Biochemist: The target is the YdhG-like domain-containing protein from Acidithiobacillus, and the binder is a nanobody. Both chains are numbered sequentially from their first residue.

Target sequence: METAIMKSYPANFGQLAYNHDNKKRFLDESAKLLRAVAKAFPWMTGKVSKNPAGIAVGGAVYLHLEHPDKSRGILVTITHSACGGRSDGVLCYAQHRLPDIRGKLTRIPVSVPNRYLDISPEAITHAVQRMLTETVL

Starting nanobody sequence: QVQLQESGGGLVQPGGSLRLSCAASGSSFPFDIMGWYRQPPGKQREWVATILLYGSTMYADSVKGRFAISRDNAKNTVYLQMNDLKPEDTAVYYCNAIDVDTDSWGQGTQVTVSS

Here is the predicted structure of the unmutated complex.
Amino acid sequence: METAIMKSYPANFGQLAYNHDNKKRFLDESAKLLRAVAKAFPWMTGKVSKNPAGIAVGGAVYLHLEHPDKSRGILVTITHSACGGRSDGVLCYAQHRLPDIRGKLTRIPVSVPNRYLDISPEAITHAVQRMLTETVL
Amino acid sequence: QVQLQESGGGLVQPGGSLRLSCAASGSSFPFDIMGWYRQPPGKQREWVATILLYGSTMYADSVKGRFAISRDNAKNTVYLQMNDLKPEDTAVYYCNAIDVDTDSWGQGTQVTVSS
Repeated sequence: METAIMKSYPANFGQLAYNHDNKKRFLDESAKLLRAVAKAFPWMTGKVSKNPAGIAVGGAVYLHLEHPDKSRGILVTITHSACGGRSDGVLCYAQHRLPDIRGKLTRIPVSVPNRYLDISPEAITHAVQRMLTETVL
Repeated sequence: QVQLQESGGGLVQPGGSLRLSCAASGSSFPFDIMGWYRQPPGKQREWVATILLYGSTMYADSVKGRFAISRDNAKNTVYLQMNDLKPEDTAVYYCNAIDVDTDSWGQGTQVTVSS
């Protein structure tokens, strides 16, 4: 089996035909990339999940990083937007997750702005590292 | 096919220093994430330090200010400078290299800190 196309994330899912095989490839490659990112934070619990969405809409892959004491978390999202069977591109961004009043980590509105990230293990890991040092109110 | 070779371990007195090296072969590109882990006698492997492709670093609290991780991307090598060594730093030290397709470990090098 040809397991890896190279040591890089495929650069342009936006030019591929929007079909089941290309969507599966997007989800698999994105999950592989986020699993590599998770390994950079071994003191945290990292779980990768896929949302394939419907056939006519884009999919998403998530990395849920959580501190074991539930004091904080980071949600990294790679999402593939699609429009009428043509892909427009792939976006990556990260968001803080903070405990609610019950202590459960939830996605909350925070003052720290989301930003789009270059899709590489190094760039995403660096952004998460920076976010972990930020004060979130 | 990626192989990691650690070196530089040994026996050292408390307060002493060692420099560990880990050379990677079988890859034509520098790894996105390289790091050091250690396994103390009778304990689970624990994280020590990480360095990203362009030089950003992270350290476990127990080694901050005493250890310094660095890398030479041209040589595909990561280093761990260990200063002010303490008996609790005694462990087998492992290097790790990660990219999208790779999660490789070395065989380990023994560091023993004893009077």

Structural biologist: Everything we say about structure and binding is computed; none of these nanobodies has been made or tested.

Biochemist: The first round is Asp103His, in CDR3 of the binder. Is this replacement predicted to be favourable or unfavourable for binding?

Structural biologist: Unfavourable, by a wide margin, in the predictions. Asp103 packs against the target's Lys39 and forms a salt bridge with it, whereas His103 has no reliably modelled position. The likely reason is charge: histidine cannot supply the negative partner that a lysine attracts. The starting design remains the current lead.

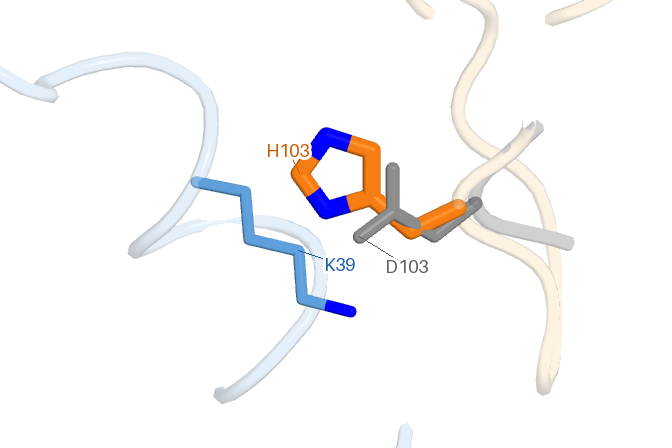
Asp103His laid onto the earlier design's pose, with the old side chain gray, the new one orange and the target's Lys39 blue. Throughout, dashed lines are the polar contacts of just the one model drawn; the text counts only contacts that most of the models share.

Biochemist: Next is Val100Ile, also in CDR3. What is the expected binding outcome relative to the current lead?

Structural biologist: Likely improved, and plainly so. Val100 rests on the target's Lys32, Leu33 and Pro121. Ile100 keeps Lys32 and Leu33, gives up Pro121, and reaches Lys7, Ser8 and Tyr9. Thr102 of the binder also gains a hydrogen bond to Lys7. Isoleucine's extra carbon probably lets it cover more of this surface. Ile100 is carried forward.

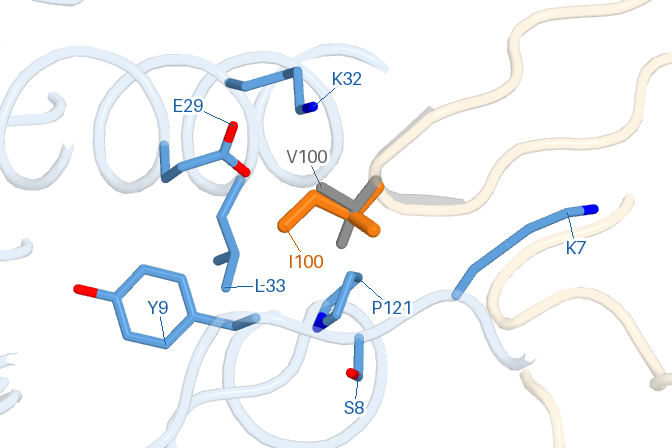
Val100Ile, with the target's Lys7, Ser8, Tyr9, Glu29, Lys32, Leu33 and Pro121.

Biochemist: In CDR2, Leu53Val. Would it be expected to raise or lower the predicted binding?

Structural biologist: Lower it, most likely, and by a lot. Leu53 lies against the target's Glu122, while the model cannot settle where Val53 goes. Valine is shorter, so it may not reach far enough. Leu53 stays in the current lead.

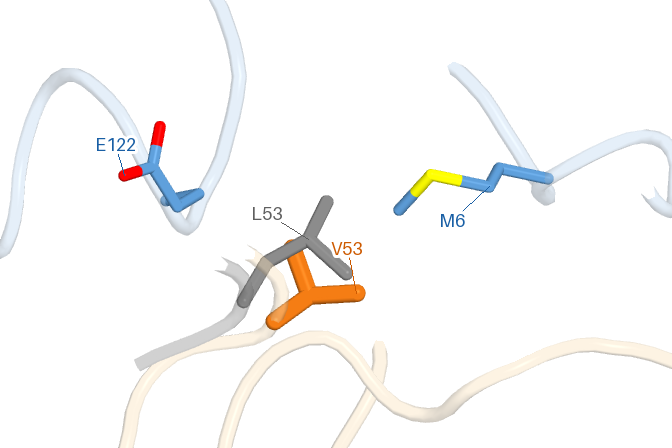
Leu53Val, with the target's Met6 and Glu122.

Biochemist: This round pairs Ser56Asn in CDR2 with Asp103Gln in CDR3. Favourable or unfavourable?

Structural biologist: Unfavourable, strongly so by prediction. Ser56 hydrogen-bonds to the target's Gln129, and Asp103 has its salt bridge with Lys39; neither new side chain is placed with any certainty. Glutamine is neutral, so losing the charge pair may contribute, but the two replacements came together and their effects cannot be separated. Both are dropped.

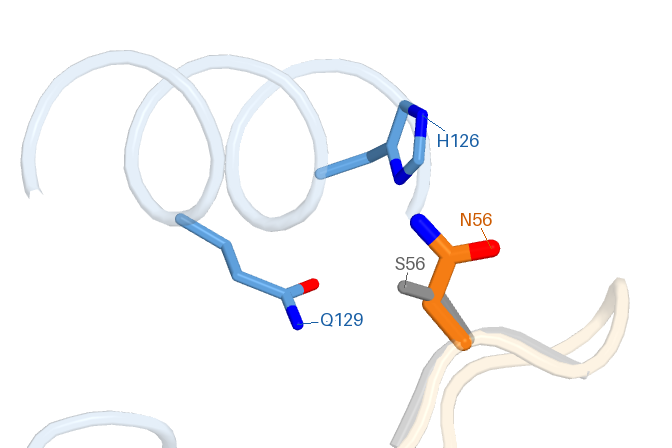
Ser56Asn, from the round that also carried Asp103Gln, laid onto the earlier design's pose with the target's His126 and Gln129.

Biochemist: Phe29Val, in CDR1. What is the expected outcome relative to the current lead?

Structural biologist: Likely comparable. Phe29 touches the target's Met6, and Val29 touches Lys7 instead. One modest contact replaces another, which may be why the predicted binding hardly moves. Phe29 is kept.

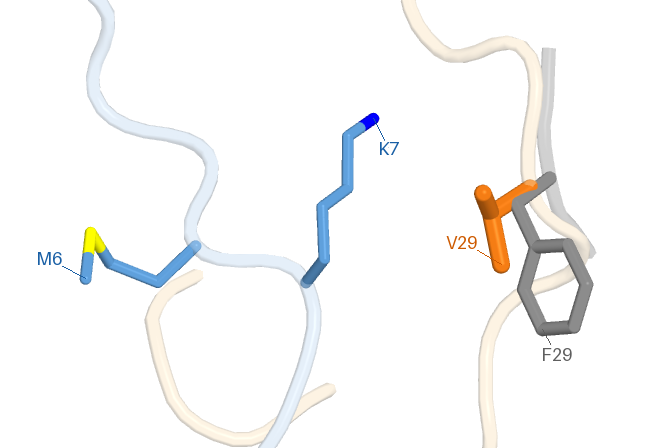
Phe29Val, with the target's Met6 and Lys7.

Biochemist: Tyr54Leu, in CDR2. Is it expected to raise the predicted binding or reduce it?

Structural biologist: Reduce it, most likely, and severely. Yet Tyr54 packs against the target's Glu122, and Leu54 does too, even adding a hydrogen bond from its own backbone. The listed contacts therefore don't explain the drop. The loss of tyrosine's aromatic ring and hydroxyl may matter in ways they miss. Tyr54 stays.

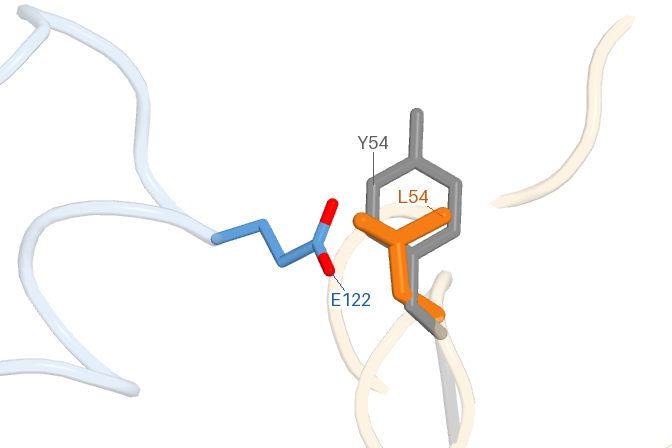
Tyr54Leu, with the target's Glu122.

Biochemist: Two CDR2 replacements together: Ser56Lys and Met58Tyr. Favourable or unfavourable?

Structural biologist: Unfavourable, with a large predicted loss. Ser56 hydrogen-bonds to the target's Gln129, and Met58 packs on Trp43 and Gln129. The model finds no dependable position for Lys56 or Tyr58. Lysine is much longer than serine, and tyrosine is bulkier and more rigid than methionine, so a poor fit is possible, but the pair hides which one does the harm. The current lead is unchanged.

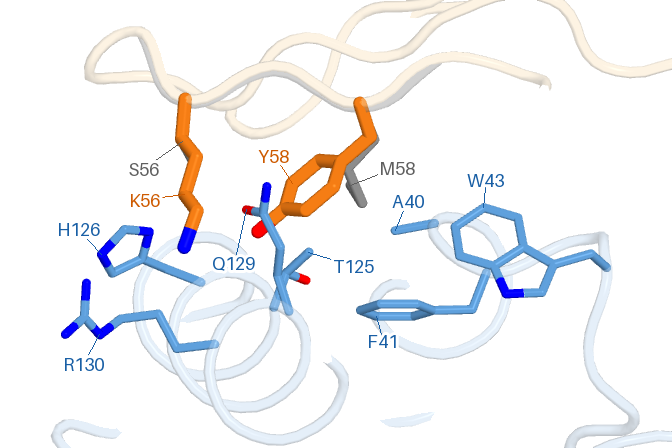
Ser56Lys and Met58Tyr laid onto the earlier design's pose, with the target's Ala40, Phe41, Trp43, Thr125, His126, Gln129 and Arg130.

Biochemist: Asp99Thr, in CDR3. What is the expected outcome relative to the current lead?

Structural biologist: Likely impaired, plainly though not drastically. Asp99 packs on the target's Lys7 and forms a salt bridge with it. Thr99 shifts to Met6, and the hydrogen bond from Thr102 to Lys7 also goes. Ile100 gains contact with Pro121, which evidently doesn't compensate in the prediction. An uncharged threonine cannot replace the ionic attraction, the probable cause. Asp99 is retained.

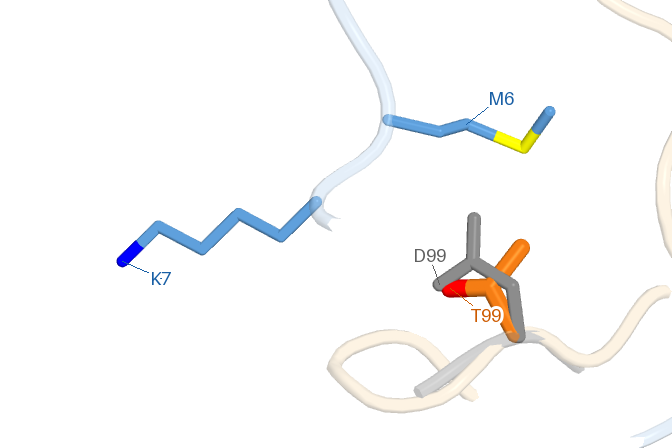
Asp99Thr, with the target's Met6 and Lys7.

Biochemist: Two CDR1 replacements together: Ser27Thr and Pro30Thr. Are they expected to raise the predicted binding or reduce it?

Structural biologist: Raise it, most likely, by a clear step. Residue 27 has no steady target contact before or after. Pro30 has none either, but Thr30 packs on the target's Ala4 and pairs backbone to backbone with Ile5. Elsewhere, the Asp32 side chain gains a hydrogen bond to the backbone of Glu122, and Asp101 gains a salt bridge with Lys7. Proline restricts the backbone, so removing it may help that pairing. The new contacts point to position 30, but the two were not tried apart. Both join the current lead.

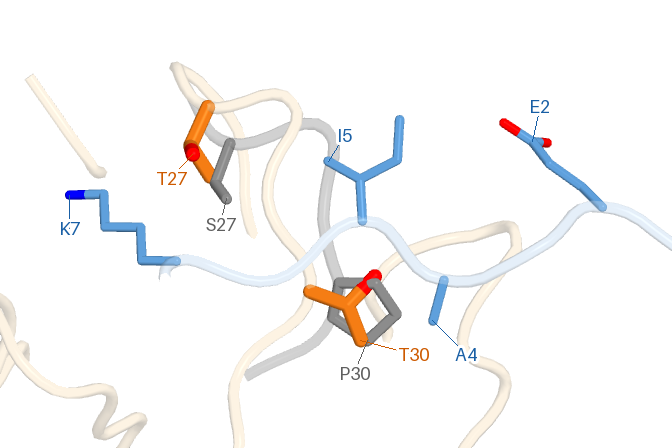
Ser27Thr and Pro30Thr, with the target's Glu2, Ala4, Ile5 and Lys7.

Biochemist: Back to CDR1 residue 29, now Phe29Tyr. Favourable or unfavourable?

Structural biologist: Neither; it looks neutral in the predictions. Phe29 now packs on the target's Ile5, Met6 and Lys7, and Tyr29 touches the same three. The aromatic ring is preserved, and the added hydroxyl finds no listed partner. Phe29 remains.

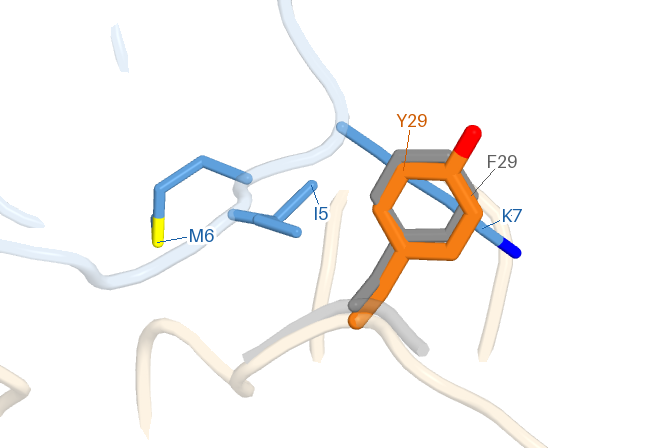
Phe29Tyr, with the target's Ile5, Met6 and Lys7.

Biochemist: Leu53Tyr, in CDR2. What is the expected outcome relative to the current lead?

Structural biologist: Likely improved, by a plain margin. Leu53 and Tyr53 both pack on the target's Met6 and Glu122. Beside it, Tyr54 gains contact with Met6 and a backbone hydrogen bond to Glu122, while Phe29 loses Met6. Tyrosine's larger aromatic surface probably suits this spot. Tyr53 is carried forward.

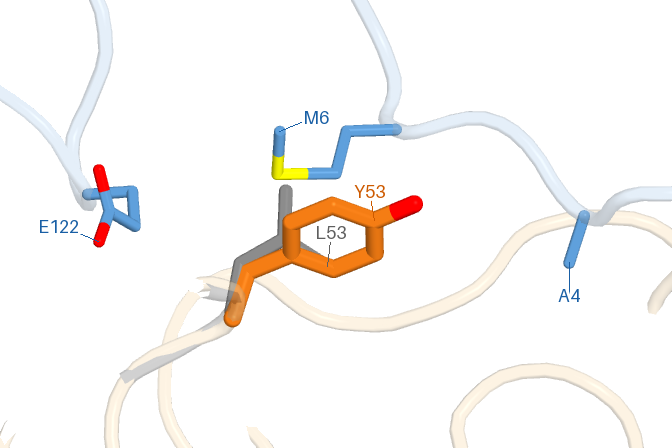
Leu53Tyr, with the target's Ala4, Met6 and Glu122.

Biochemist: Ser28Asp, in CDR1. Is it expected to raise the predicted binding or reduce it?

Structural biologist: Neither; it would likely leave binding unchanged. Ser28 only grazes the target's Ala4 and Ile5, and Asp28 only grazes Ile5. Tyr53 picks up Ala4, while Tyr37 loses Pro42 and Tyr54 loses its backbone hydrogen bond to Glu122. With so little contact at position 28, a new charge there probably has little to act on. Ser28 stays.

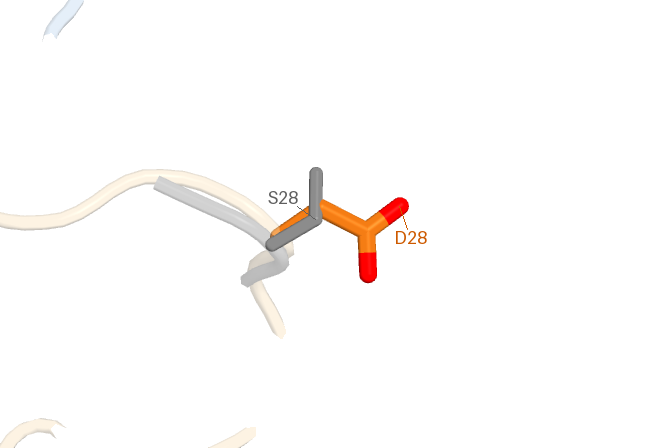
Ser28Asp, with no target residue close enough to be drawn.

Biochemist: A CDR3 pair: Asp99Pro and Ile100Met. Favourable or unfavourable?

Structural biologist: Unfavourable, and heavily so by prediction. Asp99 holds its salt bridge with the target's Lys7, and Ile100 packs on Lys7, Tyr9, Lys32 and Leu33. Neither Pro99 nor Met100 is modelled in a trustworthy position. Proline brings no charge for Lys7, a plausible part of the loss, but methionine's share is unknown. The current lead keeps both original residues.

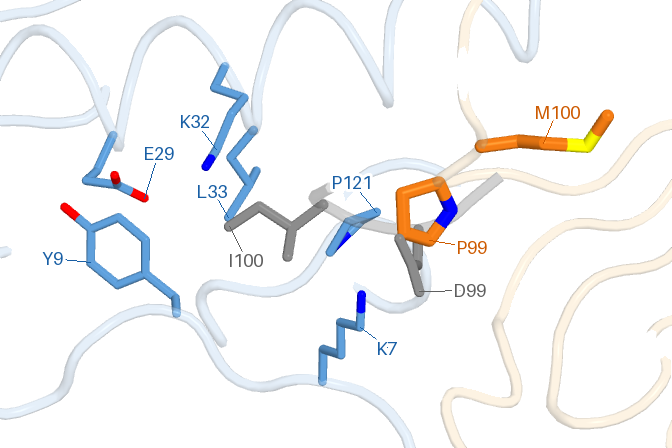
Asp99Pro and Ile100Met laid onto the earlier design's pose, with the target's Lys7, Tyr9, Glu29, Lys32, Leu33 and Pro121.

Biochemist: Asp103Glu, in CDR3. What is the expected outcome relative to the current lead?

Structural biologist: Likely comparable. Asp103 and Glu103 both pack on the target's Lys39 and form a salt bridge with it. Ile100 gains Pro121, and Tyr54 loses its backbone hydrogen bond to Glu122. The shared negative charge probably explains the similar prediction. Asp103 is kept.

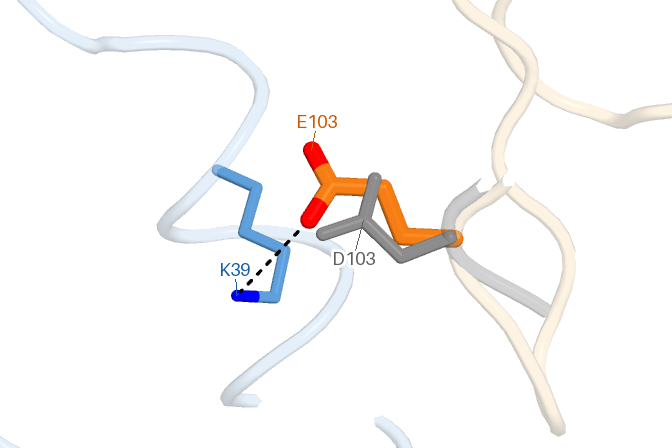
Asp103Glu, with the target's Lys39.

Biochemist: Leu52Met, in CDR2. Is it expected to raise the predicted binding or reduce it?

Structural biologist: Reduce it, most likely, and by a large amount. Leu52 packs on the target's Glu122, Thr125 and His126, but the position of Met52 is left unresolved. Both side chains are hydrophobic, so the difference may lie in shape: leucine is branched, methionine is long and flexible. Leu52 stays.

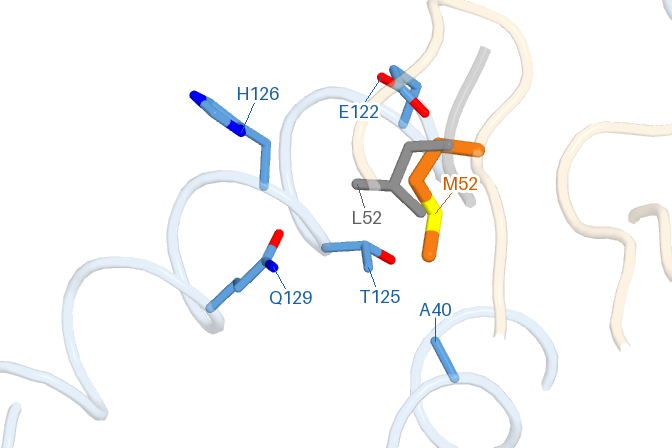
Leu52Met, with the target's Ala40, Glu122, Thr125, His126 and Gln129.

Biochemist: Tyr53Trp and Ser56Asn together, both in CDR2. Favourable or unfavourable?

Structural biologist: Unfavourable, by a wide predicted margin. Tyr53 packs on the target's Met6 and Glu122; Trp53 keeps Met6 and makes a backbone hydrogen bond to Glu122. Ser56 hydrogen-bonds to Gln129, whereas Asn56 turns to His126. Asp32 loses both its contacts with Glu122, and Tyr54 loses Met6. Those losses may underlie the drop, but neither replacement can be singled out. The current lead is unchanged.

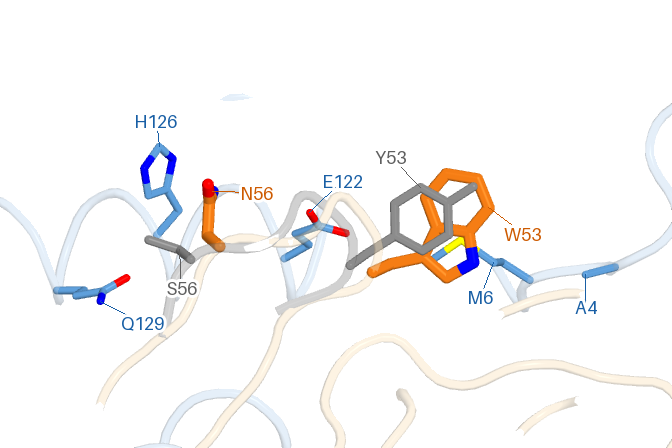
Tyr53Trp and Ser56Asn, with the target's Ala4, Met6, Glu122, His126 and Gln129.

Biochemist: Which design stands as the overall best?

Structural biologist: The one carrying Ser27Thr, Pro30Thr, Leu53Tyr and Val100Ile, predicted to bind far better than the start.

Best design sequence: QVQLQESGGGLVQPGGSLRLSCAASGTSFTFDIMGWYRQPPGKQREWVATILYYGSTMYADSVKGRFAISRDNAKNTVYLQMNDLKPEDTAVYYCNAIDIDTDSWGQGTQVTVSS

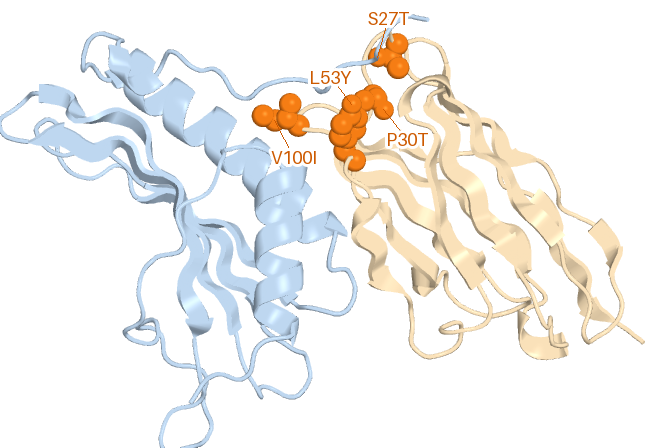
The whole final complex, with the target pale blue, the binder pale orange, and the side chains that differ from the start as orange spheres.

Biochemist: So what does this target want from a binder?

Structural biologist: The predictions favor acidic side chains in CDR3 facing the target's lysines. Position 103 accepts aspartate or glutamate opposite Lys39, but not histidine. Position 99 is best as aspartate opposite Lys7, and threonine is predicted to weaken it. Asp101 bridges Lys7 and Lys32 in the final model, though it was never varied. Between these, position 100 favors isoleucine over valine.

In CDR2, keep Leu52 and Tyr54, since methionine and leucine, respectively, are predicted to cost a great deal. Position 53 favors tyrosine over leucine, and valine is to be avoided; tryptophan is unsettled, having been tried only alongside Ser56Asn. Keep Ser56 near Gln129 and Met58 against Trp43 too, with less certainty, because their replacements were only tried in combinations.

In CDR1, threonine at position 30 is the probable source of the predicted gain there, through its contacts with Ala4 and Ile5. Positions 28 and 29 tolerate the changes tried, so they offer little leverage. Above all, avoid giving up negative charge beside Lys7 and Lys39.